A glutamate ends the target sequence, offering a negative charge just beyond a hydrophobic stretch of strand. The target is a bacterial DUF736 family protein, or possibly one domain of it, and the binder is an antibody Fv.

Target: MTTENQPATKRPTHRVSFSRIVGKKEDGSDKLGAAREIGAVWARNGDKKGGVIKFDHIPVELTRHEGVLFLLPVE

Starting design: VH: EVQLQQSGPELEKPGASVKISCMASGYTFTDNYMNWVKQSNGKSLEWIGNIYPEYGVIRYNQKFKDKATLTVDKSSSTAYMQLKSLTSEDSAVYYCARSAGIVSKKNNKDYWGQGTSVTVSS VL: DIVMTQSPATLSVTPGDRVSLSCRASQSVGYYVHWYQQKSHESPRLLIKYDKKVGIPSRFSGSGSGSDFTLSINSVEPEDVGVYYCQNSYGDTKTFGSGTKLEIK

A model of the two together, with the target as the first chain:
Amino acid sequence: MTTENQPATKRPTHRVSFSRIVGKKEDGSDKLGAAREIGAVWARNGDKKGGVIKFDHIPVELTRHEGVLFLLPVE
Amino acid sequence: EVQLQQSGPELEKPGASVKISCMASGYTFTDNYMNWVKQSNGKSLEWIGNIYPEYGVIRYNQKFKDKATLTVDKSSSTAYMQLKSLTSEDSAVYYCARSAGIVSKKNNKDYWGQGTSVTVSS
Amino acid sequence: DIVMTQSPATLSVTPGDRVSLSCRASQSVGYYVHWYQQKSHESPRLLIKYDKKVGIPSRFSGSGSGSDFTLSINSVEPEDVGVYYCQNSYGDTKTFGSGTKLEIK
């Protein structure tokens, strides 16, 4: 699949990682399943604040509050 | 002072597995990627993958996805890499490395472990 | 994967010489190239992250963008002996060049 909405010479600022909520730990906090990358974040042009998120895939669990997104800085 | 201390040399037979440790100190282990690099014949460098310890998010070089398994123990600030089904091609020095942060800030250096030699006898 | 091609493989020089080490990527990587130095019996050390020096002597400089990159040393000193690697930091897989060995005649 070819995407044309990103310059070939730019790199994302973050990776979007998704983990399902698969239960509870003994202390009552959410237990998370294996993480998977589902998209990335790019800086906006110029000095504009915020970022542009592009998803490769949107898990249905997000619509049901059954997962967590992480924005992990790229190296 | 940031330090990455790797476990000692390994001598193994073909088909065995080995688990290399990398104990980190002097920085916030959970907020920094830990990378693993293979060096063959004292020269060729190959990136194996990295792990973000806080969430256990891993990226592998596709070449190594069926060879290496990256894990961490957050309570001991230790990263691990397990190599399975060893062959003579796995004989190399393996490094753990924390990447440099923002270059214009005081945390602008990378840090590498001392390397762990793995030798697979035929 | 993005292949990083370094040349020359070995560079023998006299102290004080100005040298240039070449690194070419198999496709455009923007400016996302790192340079590392590895001295004998040591771990690699980051010299340049993209276009930024990382606490290194002023005689070192990096240049290039797209697919062609150069590490320059404007007056080589004996302590600069070692192998220099470029690394693609653009793609999903980080890839290293094969290295240029710098040695003193």

All structures and binding outcomes here are computed estimates, and none has been measured. Numbering is sequential along each chain. Binder residues are marked VH or VL, and unmarked residues belong to the target.

Initially that glutamate, Glu75, takes hydrogen bonds from VH Asn35, VH Asn50 and VH Ser99, while VH CDR2 covers Phe70 and Leu72.

The first variant combines VL Y50D and VL K94Y. VL Tyr50 hydrogen-bonds to Arg11 and the Glu75 backbone, and VL Lys94 forms a salt bridge with Glu75. Upon these substitutions, the complex is predicted to form less readily, so the start remains the working design. No reliable pose emerges, but removing two partners of Glu75 is a plausible cause.

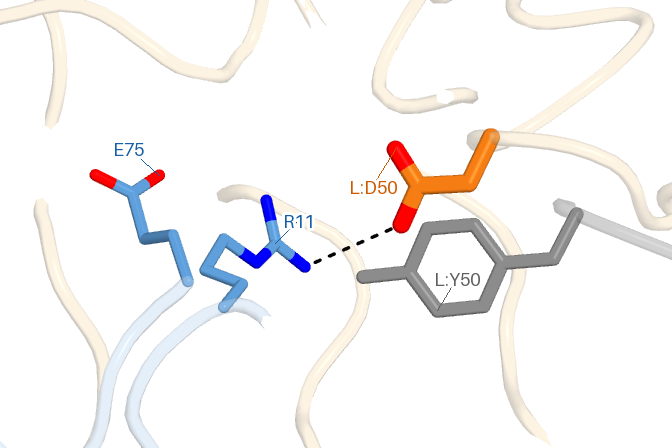
VL Y50D beside Arg11 and Glu75, with the old side chain gray, the new one orange and target residues blue. Dashes in these pictures mark polar contacts in a single prediction; a bond that most other predictions lack is treated as absent in the text.

VH G56D replaces a CDR2 glycine that has no steady target contact. Predicted binding moves upward, and the substitution is kept. The aspartate forms a salt bridge with Lys25, probably adding an anchor beside the hydrophobic patch.

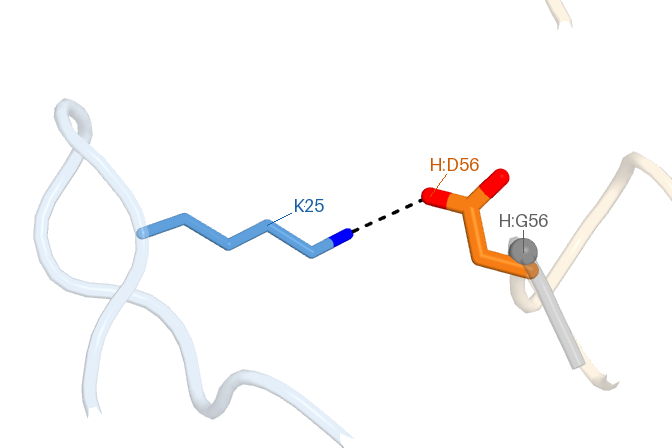
VH G56D with Lys25, the old binder laid onto the new pose.

Next come VH R59E, VL Y31H and VL Y50G. VH Arg59 rests against Ala35 near the like-charged Arg15, VL Tyr31 grazes Thr9, and VL Tyr50 contacts Arg11 and the Glu75 backbone. This variant's affinity is estimated to be far lower than the working design's. Without a dependable pose the blame cannot be divided, though any relief of charge repulsion appears outweighed.

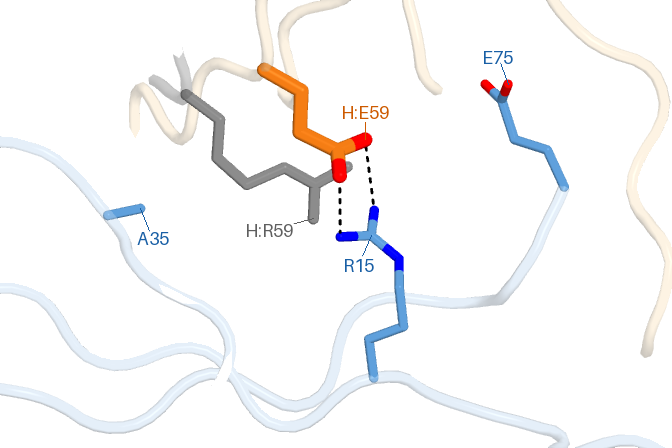
VH R59E with Arg15, Ala35 and Glu75.

VH D56E lengthens the side chain that pairs with Lys25. In the model, the binder ends up binding about as well as before, and aspartate stays. Glutamate makes the same salt bridge, suggesting that charge matters more here than reach.

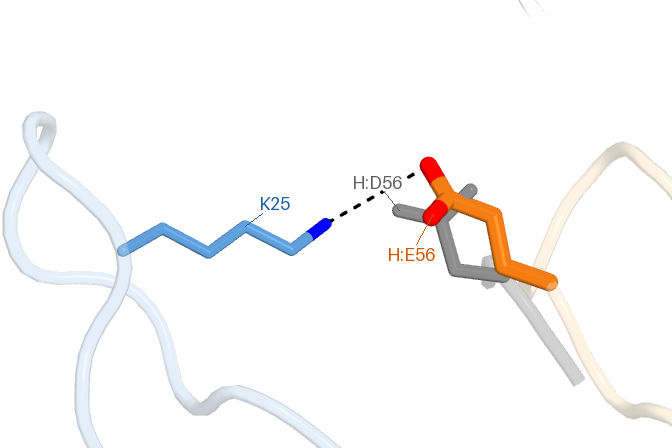
VH D56E beside Lys25.

VH Y33W, VH Y55H and VL Y31F each replace a tyrosine. VH Tyr33 hydrogen-bonds to the Pro73 backbone and lies against Glu75, VH Tyr55 covers Phe70 and Leu72, and VL Tyr31 brushes Thr9. With these built in, the target is expected to find the binder a looser partner. The new geometry is uncertain, but the replacement rings may fail to reproduce the hydrogen bond or the hydrophobic cover.

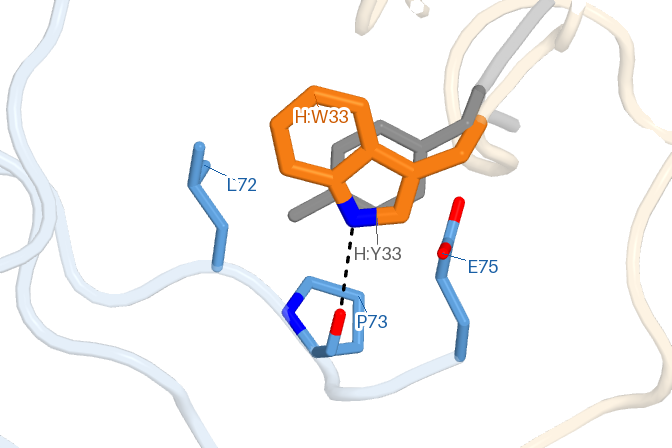
VH Y33W with Leu72, Pro73 and Glu75.

VH R59S shortens the residue lying against Ala35 and near Arg15. Upon this substitution, the modelled complex forms less readily, and no trustworthy pose is found. Serine removes the repulsion, so the decline suggests that arginine's bulk is useful despite its charge.

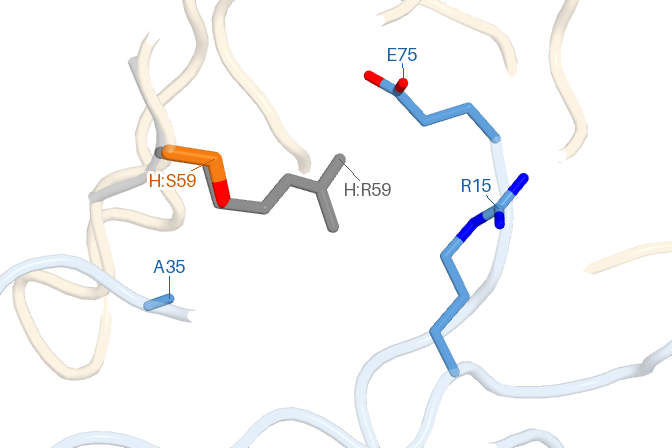
VH R59S with Arg15, Ala35 and Glu75.

VH Y33S removes the CDR1 ring that meets Glu75 and bonds to the Pro73 backbone. Predicted binding moves sharply downward. The binder cannot be placed with confidence, but serine is probably too short to deliver its hydroxyl to the same spot or fill the ring's space.

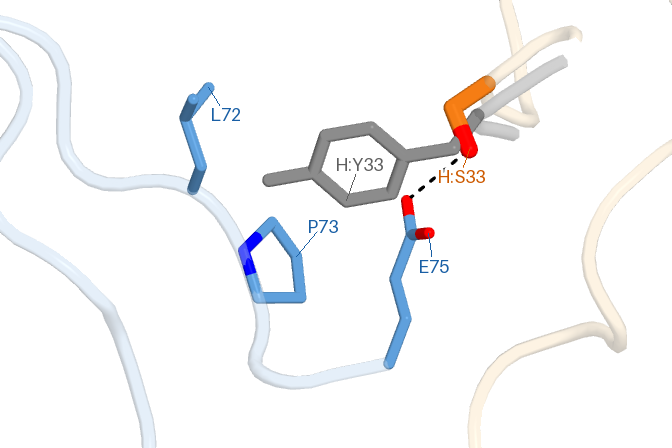
VH Y33S with Leu72, Pro73 and Glu75.

VH I58V and VH I102A trim two isoleucines. The first shares a backbone hydrogen bond with Ala35, and the second, in CDR3, has no stable contact. Affinity is estimated to be higher than the working design's, and both are carried forward. Their own contacts are unchanged, but VH Arg59 gains a salt bridge with Glu37 and VL Tyr31 a hydrogen bond to the Lys10 backbone. Smaller side chains may let the loops settle differently, though neither substitution can be credited alone.

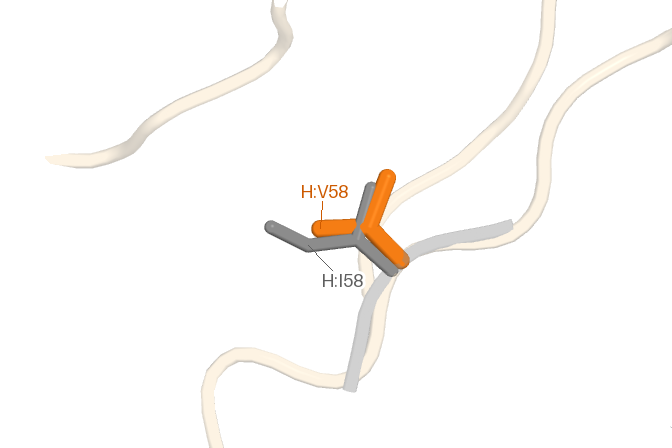
Close-up of VH I58V.

VL Y32F and VL D51F alter a tyrosine that skims Pro12 and an aspartate salt-bridged to Arg11. The binder ends up with worse predicted binding. VL Phe32 lies against Arg11, but VL Phe51 finds no steady partner, and contacts with Lys10, Ala34 and Ala35 are lost elsewhere. Packing against the arginine may be poor compensation for pairing with its charge.

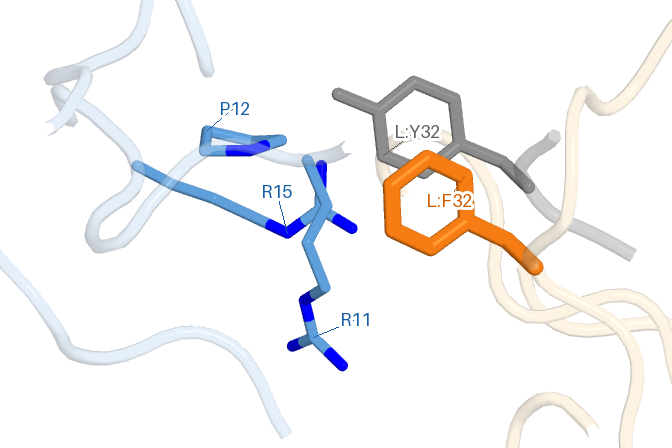
VL Y32F with Arg11, Pro12 and Arg15.

VH G101L adds a side chain at a CDR3 position with no lasting target contact. The target is expected to find this variant a tighter partner, and it becomes the working design. The leucine nestles against Pro73 and Glu75, and VH Tyr33 gains packing with Pro73. Burying the proline's nonpolar ring probably outweighs the accompanying loss of the VL Tyr31 bond to Lys10.

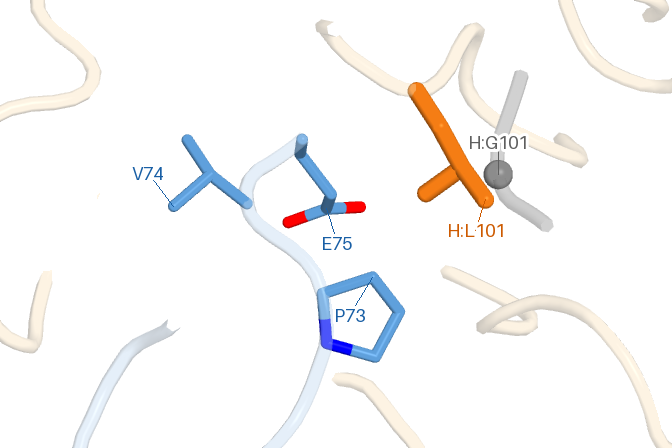
VH G101L with Pro73, Val74 and Glu75.

VH N50D, VH D56G and VH L101K change, respectively, a hydrogen-bond partner of Glu75, the acid paired with Lys25, and the leucine on Pro73 and Glu75. Upon these substitutions, the complex is predicted to form far less readily. VH Asp50 puts negative charge beside Glu75, the other two positions lose their contacts, and the pose shifts, breaking further hydrogen bonds to Val74 and Glu75. Repulsion, lost charge pairing and lost packing could all contribute.

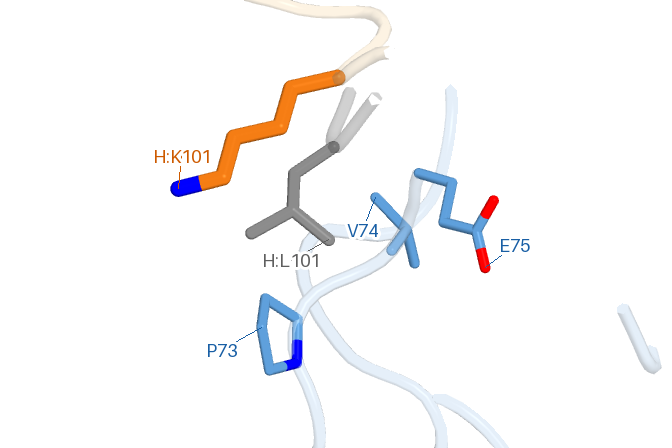
VH L101K with Pro73, Val74 and Glu75.

VH A100G removes a methyl group from a residue that only just reaches Glu75. Predicted binding shows no clear movement, so the working design is unchanged. Glycine makes the same glancing contact. Elsewhere, Arg11 trades its salt bridge with VL Asp51 for packing with VL Tyr32, changes that may roughly cancel.

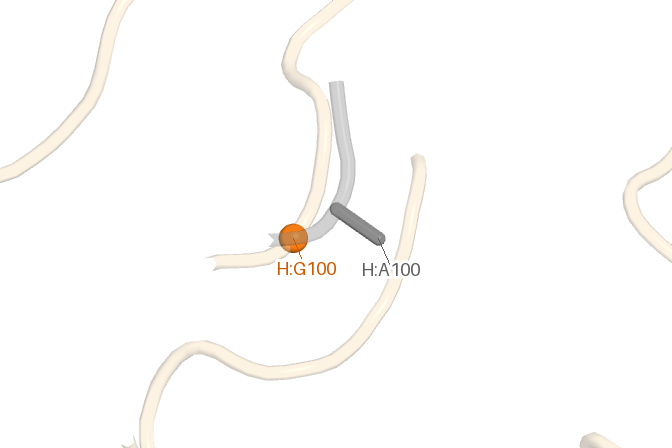
Close-up of VH A100G.

VH A100G now appears with VH R59Y and VL V33F. Beforehand, VH Ala100 grazes Glu75, VH Arg59 pairs with Glu37 while close to Arg15, and VL Val33 has no steady target contact. Estimated affinity is higher than the working design's, and all three are adopted. VH Tyr59 spreads across Arg15, Ala35, Arg36 and Glu37 and hydrogen-bonds to Ser17, while the other two gain no contacts. Glu75 loses its contacts with VH Asn35 and VH Leu101, and Arg11 its bridge to VL Asp51. A broad, uncharged ring on this mixed-charge surface is the likeliest source of the gain, although the tyrosine is not tested alone.

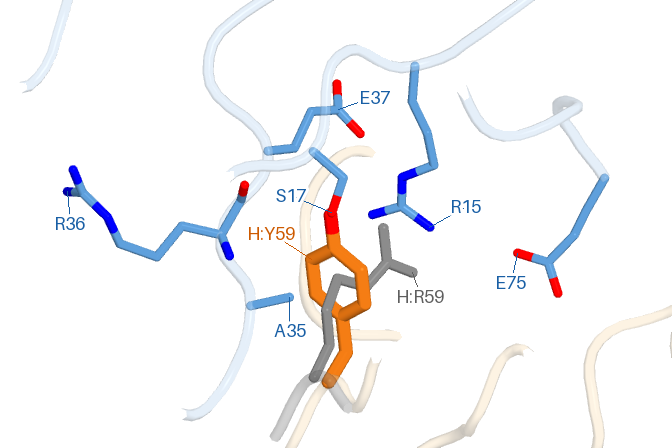
VH R59Y with Arg15, Ser17, Ala35, Arg36, Glu37 and Glu75.

VH Y59E exchanges that ring, with its broad packing and bond to Ser17, for an acid. The binder ends up binding far worse in the model. Glutamate does form a salt bridge with Arg15, but the pose shifts, and VH Val58 loses its backbone bond to Ala35, VH Tyr60 its contact with Ala34 and VH Tyr33 its contact with Leu72. A charge pair apparently cannot replace the packing, and nearby Glu37 may repel the acid.

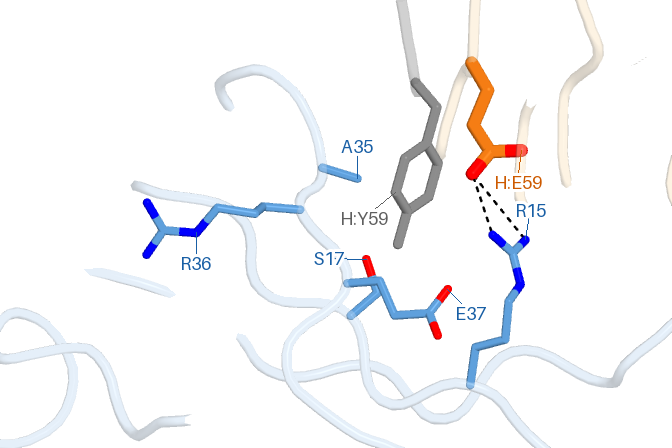
VH Y59E with Arg15, Ser17, Ala35, Arg36 and Glu37.

VH G100K puts a positive side chain where glycine lightly contacts Glu75. With it engineered in, the target is predicted to find the binder a looser partner, so glycine stays. The lysine forms no salt bridge and still only grazes Glu75. Hydrogen bonds to Glu75 from VH Asn35 and VL Tyr50 return, while VH Ser99 loses packing with Glu75 and VL Tyr31 with Lys10. These mixed changes do not clearly explain the decline.

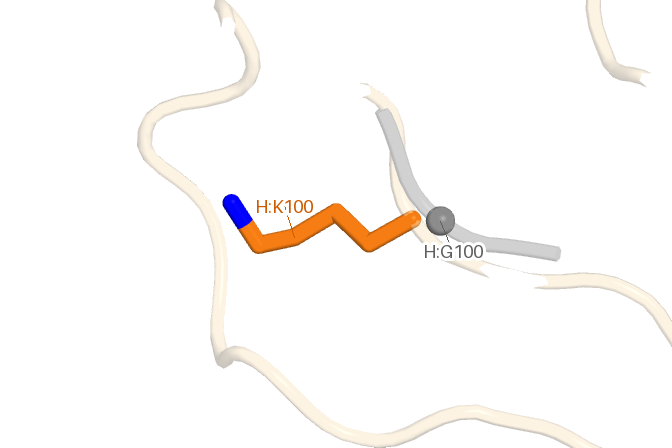
Close-up of VH G100K.

The best design overall carries VH G56D, I58V, R59Y, A100G, G101L and I102A, together with VL V33F. It is predicted to bind far better than the start, and its interface is modelled with confidence.

Final design: VH: EVQLQQSGPELEKPGASVKISCMASGYTFTDNYMNWVKQSNGKSLEWIGNIYPEYDVVYYNQKFKDKATLTVDKSSSTAYMQLKSLTSEDSAVYYCARSGLAVSKKNNKDYWGQGTSVTVSS VL: DIVMTQSPATLSVTPGDRVSLSCRASQSVGYYFHWYQQKSHESPRLLIKYDKKVGIPSRFSGSGSGSDFTLSINSVEPEDVGVYYCQNSYGDTKTFGSGTKLEIK

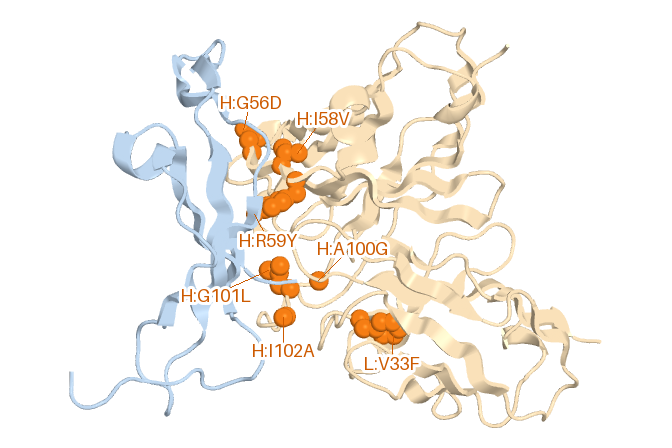
The final complex, with the target pale blue, the binder pale orange and side chains that differ from the start as orange spheres.

For this target, the predictions favor aromatic and aliphatic cover over Phe70, Leu72 and Pro73, supplied by tyrosines at VH 33, 52 and 55, valine at VH 57 and leucine at VH 101. VH Tyr33 also bonds to the target's backbone, as do the main chains of VH Val58 and VH Ala102. At VH 59, facing Arg15 and Glu37, they favor a large neutral ring able to bond to Ser17. Around this core they favor complementary charges: an acid at VH 56 for Lys25, VL Asp92 for Arg15 and VL Lys94 for Glu75, with tyrosines at VL 31 and 32 against the loop bearing Lys10 and Arg11.

The predictions disfavor serine at VH 33, serine or glutamate at VH 59, and lysine at VH 100. Less certainly, because those substitutions come in groups, they disfavor placing an acid beside Glu75 or replacing the polar partners of Glu75 and Arg11. An added charge appears to help when it reaches its partner without sacrificing existing packing.